# Fitting a nanobody to RspR

This site on RspR, a helix-turn-helix transcriptional repressor from Actinomycetes, mixes exposed phenylalanines with arginines, acidic side chains and polar amides. A binder has to cover the oily parts without burying a charge or hydrogen-bonding group that has no partner.

Target sequence: MADPGTQPTARADVTAHIRTAILNGEFAPHQRLIEADLTDQFGASRAAVRTALLTLSGEGLIERLPNRGARVRAISVEEAVEIVEVRVRLESLVARKAAEAVTDEEAAELEELRERIQSAVAASDLGTYAATHQELDRTVRRISRHATATQLLERLQAQSARHQFRLGFLPGRAATSAPEHIAIIDAIIARDPDAAEAATRAHLEGVLTLLRTLG

Starting nanobody (VHH): QVQLQESGGGLEQAGDSLRLSCAASGLISGGNGMGWFRQAPGKEREFVAYIDTVDGGTYYTNSVKGRFTISRDNAKNTVYLQMNSLKPEDTAVYYCARLVITTYGGYNEEKSYWGQGTQVTVSS

The two are predicted to dock like this:
Amino acid sequence: MADPGTQPTARADVTAHIRTAILNGEFAPHQRLIEADLTDQFGASRAAVRTALLTLSGEGLIERLPNRGARVRAISVEEAVEIVEVRVRLESLVARKAAEAVTDEEAAELEELRERIQSAVAASDLGTYAATHQELDRTVRRISRHATATQLLERLQAQSARHQFRLGFLPGRAATSAPEHIAIIDAIIARDPDAAEAATRAHLEGVLTLLRTLG
Amino acid sequence: QVQLQESGGGLEQAGDSLRLSCAASGLISGGNGMGWFRQAPGKEREFVAYIDTVDGGTYYTNSVKGRFTISRDNAKNTVYLQMNSLKPEDTAVYYCARLVITTYGGYNEEKSYWGQGTQVTVSS
């Protein structure tokens, strides 16, 4: 974990460590995070911890408190629905831009991802499917060259990661969603921005429907 | 550090019931959730049930829905799997797990915490 006793952990390292602790449950939802405790636990300077908490607050994983502390946010299903409602618009824009900007080399990357999705579903390999879906999201955003939407989407996904994770356990989810991802890939490769936007919207409206069943 | 210990496995007949327990020790404070997975001979490990520790939401693979119930006792830091109407196809090693969630909503199996497994065998 931390590299105890040699030197203070750098700011970026502390941020990643606290983020991981939040996501894996070492820091429980609603738990108070005290700067002094974090400096001791991660072997980091107070300035590095304060900066990390500011960063994590901007990511929506914690909320700052009036004194020098923070609390881990527990995102409700209702908040996750609101996040995905915003994502519908941003992801649709990103998909449209990707279809407009895709190069032949990038289209080949998408073809490879398409094949990996099909293989993972055929093998019932949910871990590989989830990892490939994550790589697809990053790839489409990179192809879009839309830095503002990409930055916003990364923040929104980090906030709702727990609920996205839960959707993966719904029976038949991979078999249902894989054709939807393939439709997005195919539209981008075809350089059809309207189709890319429509496929993305249809997929995410389906996500909204399922997310509401978690309540 | 984090240790998960399953118990309650055994040999049962079809139609019987069995209750598995998973006691958690170490630094686990309840986090995002706990789950049960199983691995039958010659097959890959598969998801069985999951319980979210924040809002108590439960999730089941289709083949066990309606027959299995996952529950949690926060005071004992223990998760249970009540297995009713057992079938021979439920025969497997059952693993309790604490999954490490990624920021994109997946999980890292290698960094997750797994119990040693408990054998459940269901005969006709």
């Amino acid at each position: 974990m931390a590299d105890p006793g040699t030197q203070p952990t750098a700011r970026a390292d502390v941020t990643a460590h606290i983020r991981t602790a939040i996501l894996n449950g070492e820091f429980a939802p609603h738990q108070r995070l005290i700067e002094a405790d974090l400096t001791d636990q991660f072997g980091a300077s107070r300035a590095a911890v304060r900066t990390a908490l500011l960063t994590l607050s901007g990511e929506g994983l914690i909320e700052r408190l009036p004194n020098r502390g923070a609390r881990v946010r527990a995102i409700s299903v209702e908040e996750a629905v609101e996040i995905v409602e915003v994502r519908v618009r941003l992801e649709s824009l990103v998909a449209r831009k990707a279809a407009e900007a895709v190069t032949d080399e990038e289209a080949a990357e998408l073809e490879e991802l398409r094949e990996r999705i099909q293989s993972a579903v055929a093998a019932s390999d949910l871990g590989t499917y989830a990892a490939t879906h994550q790589e697809l999201d990053r790839t489409v955003r990179r192809i879009s060259r839309h830095a503002t939407a990409t930055q916003l989407l990364e923040r929104l996904q980090a906030q709702s990661a727990r609920h996205q994770f839960r959707l993966g356990f719904l029976p038949g989810r991979a078999a249902t969603s894989a054709p939807e991802h393939i439709a997005i890939i195919d539209a981008i490769i075809a350089r059809d921005p309207d189709a890319a936007e429509a496929a993305t919207r249809a997929h995410l409206e389906g996500v909204l429907t399922l997310l509401r069943t978690l309540g | 550090q984090v240790q998960l210990q399953e118990s309650g496995g055994g040999l049962e007949q079809a139609g019987d019931s069995l209750r598995l327990s998973c006691a958690a020790s170490g630094l686990i404070s309840g986090g995002n959730g706990m789950g049960w997975f199983r691995q039958a001979p010659g097959k890959e490990r598969e998801f069985v049930a999951y319980i979210d520790t924040v809002d108590g939401g439960t999730y089941y693979t289709n083949s066990v829905k309606g027959r299995f119930t996952i529950s949690r006792d926060n005071a004992k830091n223990t998760v249970y799997l009540q297995m009713n109407s057992l079938k021979p196809e439920d025969t497997a090693v059952y693993y309790c797990a604490r999954l490490v969630i990624t920021t994109y909503g997946g999980y890292n199996e290698e960094k997750s915490y797994w119990g040693q497994g408990t054998q459940v065998t269901v005969s006709s």

Residues are numbered sequentially along each chain, not by an antibody scheme. The structures and binding effects described here, however plausible, are computed rather than measured. Each mutant is made from, and compared with, the best design so far, called the template.

## The CDR2 edge and the CDR3 tip

Does D to Q at position 55 help or harm binding?

Prediction: It harms binding greatly, and the mutant has no reliable pose. In the template, D55 of CDR2 forms a salt bridge with the target's R166. Glutamine can hydrogen-bond but is longer and uncharged, so losing that charge pair is the likely cause.

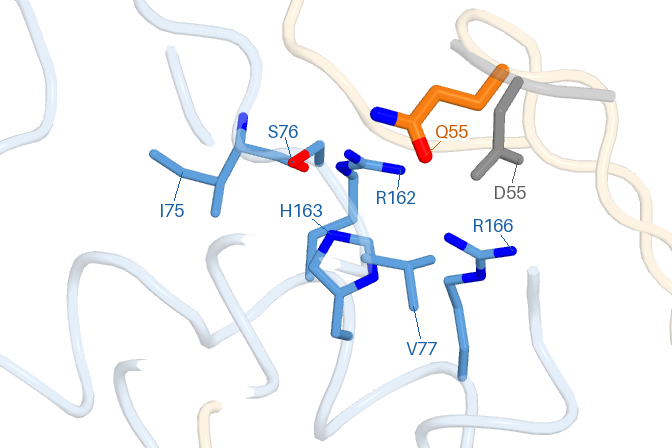
D to Q at position 55, overlaid on the template's pose near target R162 and R166, with the old side chain gray, the new one orange and target residues blue. Only one of the repeated predictions is pictured each time, with dashes for its possible hydrogen bonds; the text counts only contacts that most of the models share.

Is there any binding penalty from T to Y at position 103?

Prediction: None, and no bonus either. T103 of CDR3 rests against the target's L23, whereas tyrosine lies against the target's E154 and A158. The ring seems to trade one contact for others of similar worth, and the template stays.

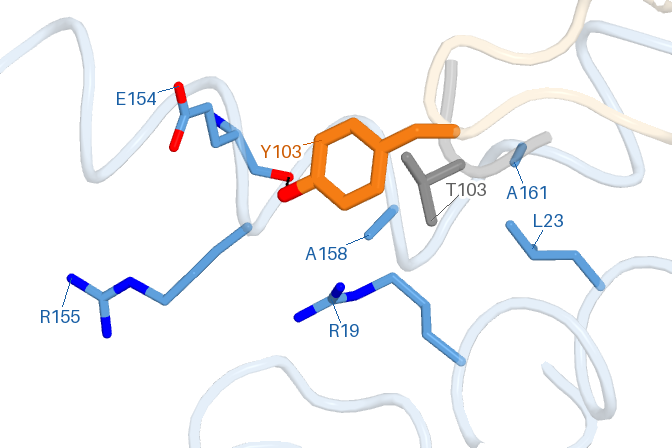
T to Y at position 103, with target L23, E154 and A158.

After T to M at position 103, does the nanobody bind more or less avidly?

Prediction: Apparently neither. Flexible methionine keeps the target's L23, adds a backbone hydrogen bond to it, and reaches E154 and A158. Elsewhere, the binder's D55 gains a salt bridge with target R162, but its N32 loses a hydrogen bond to L23 and its V54 leaves target P29. Gains and losses may cancel, and the mutation is not kept.

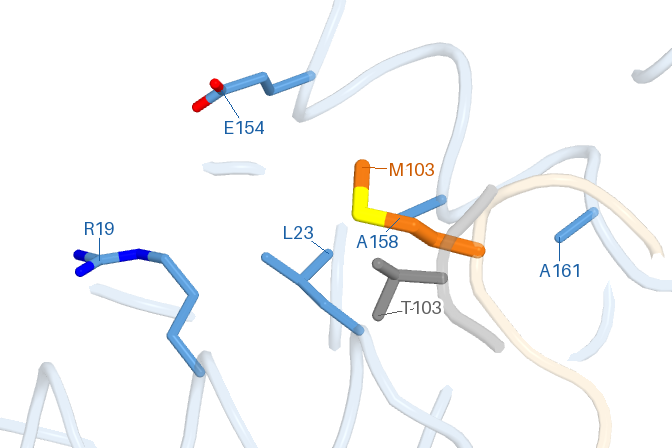
T to M at position 103, with target L23, E154 and A158.

## Around the target's phenylalanines

Do Y to K at position 50 and G to V at position 57 together improve binding?

Prediction: No, binding is far worse, with no dependable pose. In CDR2, Y50 lies against the target's F165 and F169, while G57 just grazes its R166. Lysine would replace a ring with a positive charge near target arginines, and valine could crowd the loop. Either might be responsible.

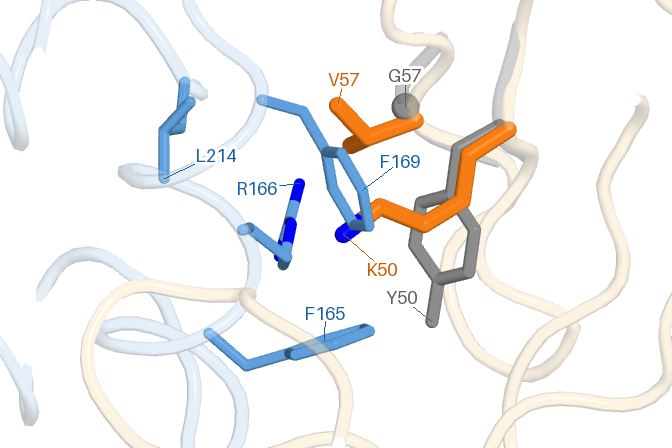
Y to K at position 50 and G to V at position 57, overlaid on the template's pose near target F165, R166 and F169.

Does pairing Y to F at position 50 with G to D at position 105 help or harm?

Prediction: It harms binding and leaves the pose uncertain. Phenylalanine retains the ring that meets target F165 and F169, losing only the hydroxyl. G105 of CDR3 hydrogen-bonds to F165 backbone to backbone, a close approach that may leave no room for aspartate. The two effects cannot be separated.

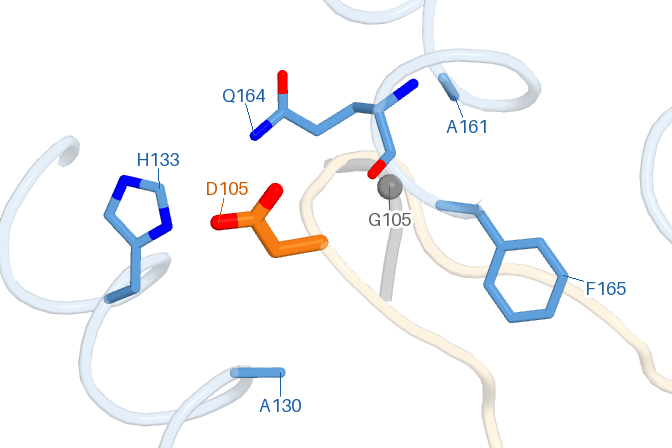
G to D at position 105, overlaid on the template's pose near target A161, Q164 and F165.

Is there any penalty from L to T at position 99?

Prediction: Yes, a penalty, and the pose becomes doubtful. L99 of CDR3 sits against the target's F165. Threonine, shorter and more polar, probably covers that ring less well.

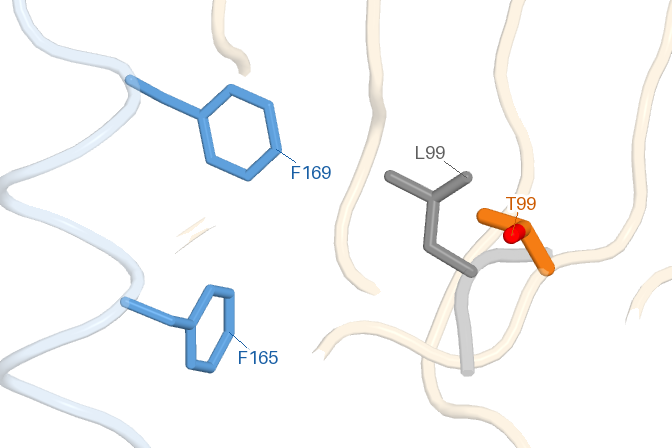
L to T at position 99, with target F165 and F169.

## Across CDR2 and CDR3

After T to E at position 103, is binding more or less avid?

Prediction: More avid, it seems. The residue's contact shifts from the target's L23 to A158. The binder's N32 also settles against target N24, while its D52 loses packing on R166 but keeps the salt bridge. The glutamate forms no salt bridge, and tyrosine and methionine reach A158 without benefit, so the contacts do not explain the gain. This mutant becomes the template.

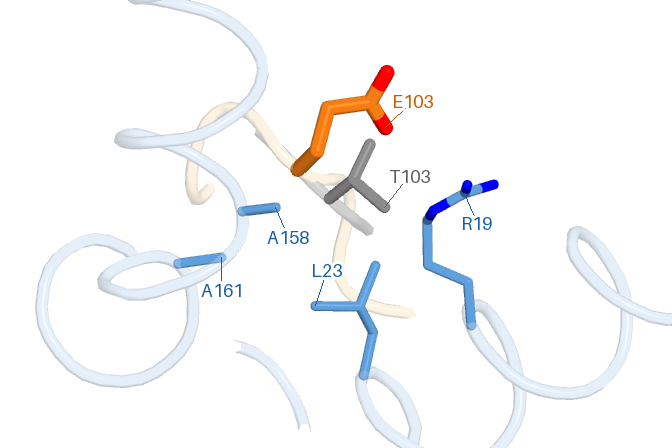
T to E at position 103, with target R19, L23 and A158.

Do D to Y at position 52 and G to T at position 105 make binding better?

Prediction: No, it is much worse, and no convincing pose emerges. D52 of CDR2 pairs with the target's R162 and R166, salt bridges that tyrosine cannot form. Threonine adds a branched side chain where G105 meets the backbone of target F165. Both are plausible causes.

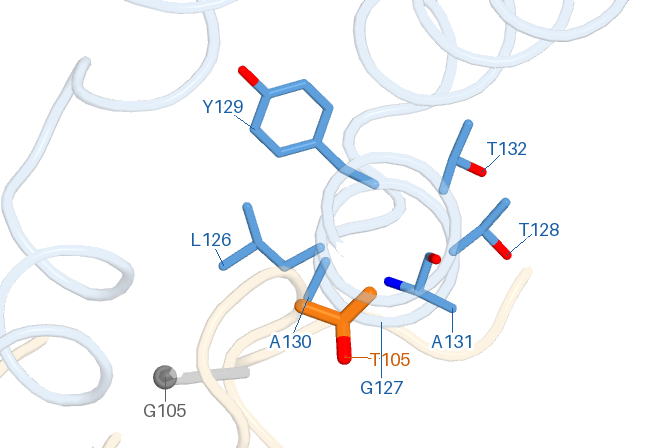
G to T at position 105, overlaid on the template's pose near target G127, Y129 and A130.

Do Y to E at position 50 and G to F at position 105 help or harm?

Prediction: They do great harm, leaving no trustworthy pose. Glutamate would put a charge where Y50 covers target F165 and F169, and phenylalanine needs far more room than G105. The charge that suits position 103 may be misplaced here, though neither mutation is tested alone.

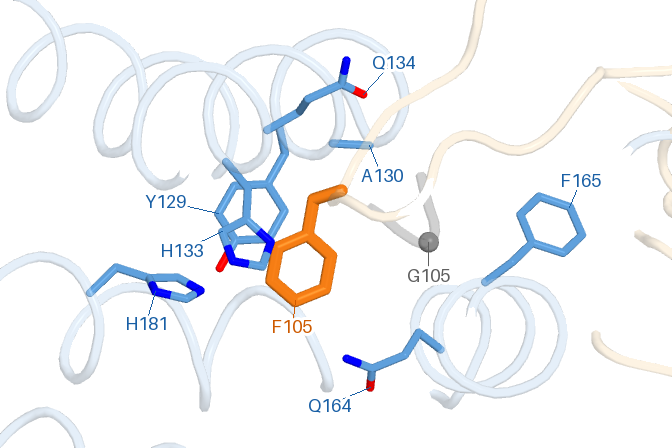
G to F at position 105, overlaid on the template's pose near target H133, Q164 and F165.

Is there any penalty from G to A at position 57?

Prediction: None; it is a bonus. G57 has no steady target contact in this template, and alanine only brushes the target's R166. So light a touch explains little, though alanine may steady CDR2 by restricting its backbone. A57 joins E103 in the template.

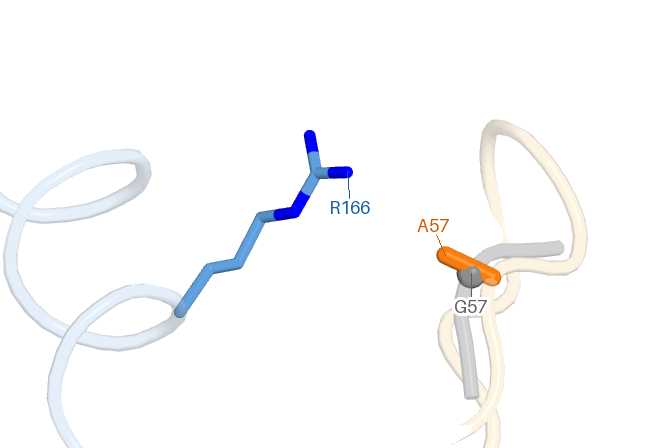
G to A at position 57, with target R166.

After Y to F at position 50 and G to L at position 105, is binding more or less avid?

Prediction: Much less avid, it seems, with the pose unresolved. Position 50 keeps a ring for target F165 and F169, while leucine adds bulk where G105 bonds to the backbone of F165. Every replacement of G105 fares poorly, charged, polar or oily, which suggests a lack of space. Each comes with a second mutation, however, so Y50's hydroxyl could matter too.

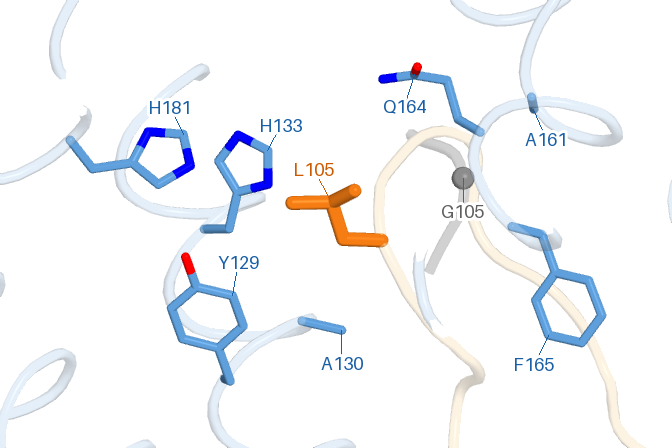
G to L at position 105, overlaid on the template's pose near target A130, Q164 and F165.

## Side chains facing F165 and R166

Does I to F at position 101 improve binding?

Prediction: No, binding falls sharply and the pose is unreliable. I101 of CDR3 touches the target's F165, and its backbone hydrogen-bonds to the target's N24. A broad, rigid ring may not fit between them as isoleucine does.

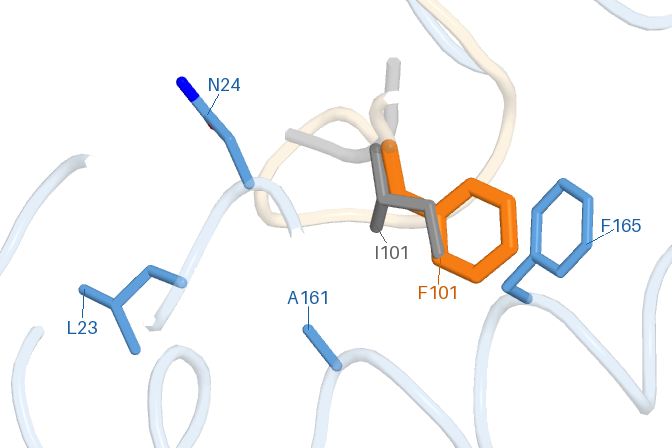
I to F at position 101, with target N24 and F165.

Does L to W at position 99 help or harm?

Prediction: It harms binding greatly, and the mutant cannot be placed with confidence. Tryptophan is probably too large for the space L99 fills beside target F165. Since smaller threonine also loses, this spot appears to favor a medium-sized nonpolar side chain.

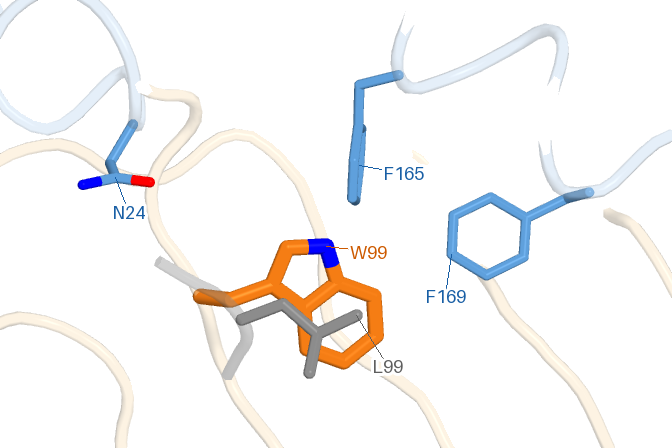
L to W at position 99, overlaid on the template's pose near target F165 and F169.

Is there any penalty from Y to H at position 59?

Prediction: Yes, a penalty. Y59 of CDR2 hydrogen-bonds to the target's R166 and lies against F169 and L170. Histidine keeps only the F169 contact, and the binder's D52 loses its salt bridge with R166. Tyrosine's longer reach may help hold that arginine in place.

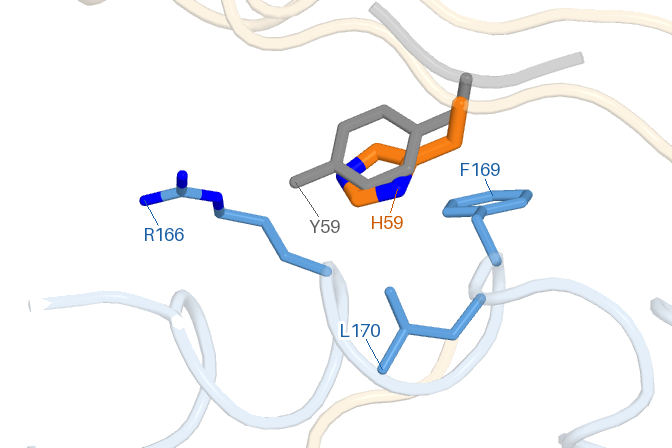
Y to H at position 59, with target R166, F169 and L170.

## Near the target's N24

After I to L at position 101, is binding more or less avid?

Prediction: Less avid, it seems. Leucine keeps the target's F165 and a backbone hydrogen bond with N24, and adds packing on N24 and R162. Other contacts appear, including binder I28 with target F27, but binder E103 leaves target A158. The contacts alone do not clearly explain the loss; with phenylalanine also losing, isoleucine's branching near the backbone may be what suits this loop.

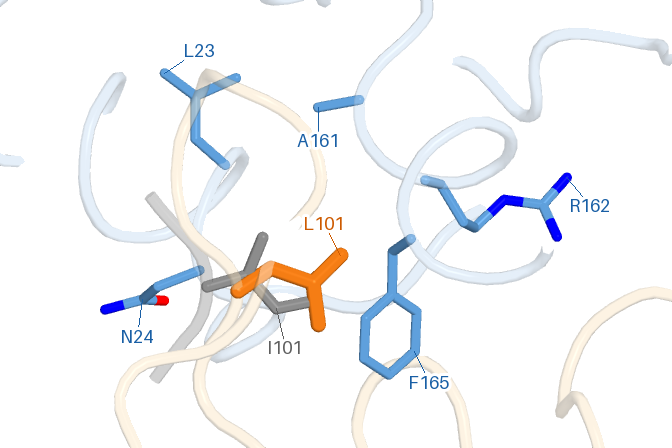
I to L at position 101, with target N24, R162 and F165.

Do N to G at position 32 and N to S at position 108 make binding better?

Prediction: Yes, binding goes up, and both mutations are kept. N32 of CDR1 hydrogen-bonds to the backbone of target L23 and N24, whereas glycine only skims N24 and E26. The binder's G33 now hydrogen-bonds to N24, and its I28 reaches target F42. Position 108 of CDR3 has no steady target contact before or after. Glycine may let CDR1 reseat itself, but neither mutation can be credited alone.

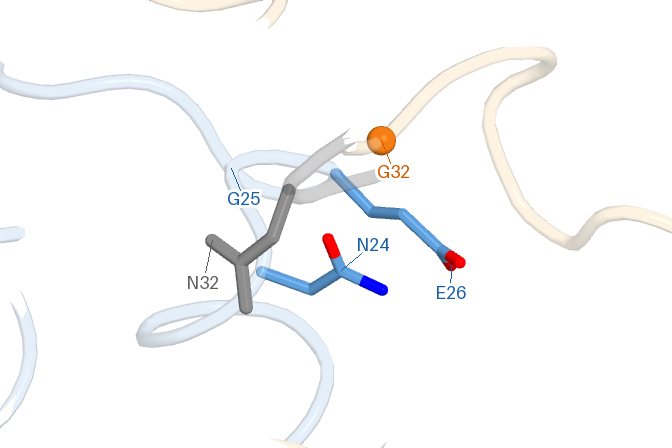
N to G at position 32, with the old binder overlaid on the new pose near target N24, G25 and E26.

## What the site asks of a binder

The best design carries G32, A57, E103 and S108. It is predicted to bind far better than the start, with a confidently modelled interface.

Final nanobody: QVQLQESGGGLEQAGDSLRLSCAASGLISGGGGMGWFRQAPGKEREFVAYIDTVDGATYYTNSVKGRFTISRDNAKNTVYLQMNSLKPEDTAVYYCARLVITEYGGYSEEKSYWGQGTQVTVSS

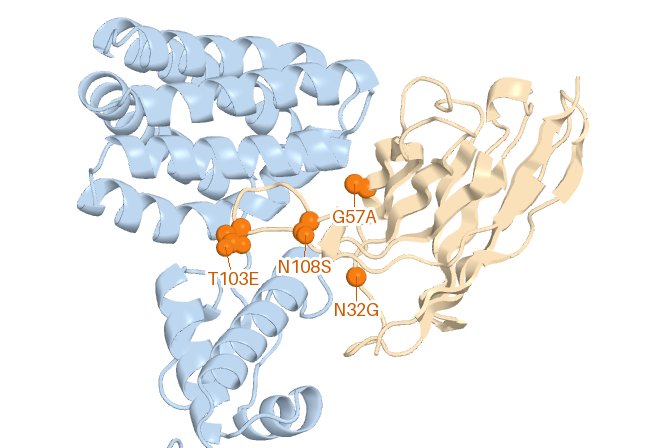
The whole final complex, with the target pale blue, the binder pale orange and the side chains that differ from the start shown as orange spheres.

The predictions favor a close-fitting nonpolar cover for the target's F165 and F169, supplied by the binder's Y50, L99 and I101, with support from F47 and Y107, which are untested. For the target's R162 and R166, they favor acidic side chains at binder positions 52 and 55, and a tyrosine at 59 long enough to reach R166. The evidence for Y50 and D52 comes only from double mutants, as does that for glycine at 105, which bonds to the backbone of F165.

Around this core, the predictions favor glutamate at 103, alanine at 57, and glycine at 32 together with serine at 108, with G33 bonding to the target's N24. They weigh against removing the acids that face the arginines, reshaping L99 or I101, and probably putting a charge at 50 or any side chain at 105. Extra contacts alone bring no assured gain in predicted binding.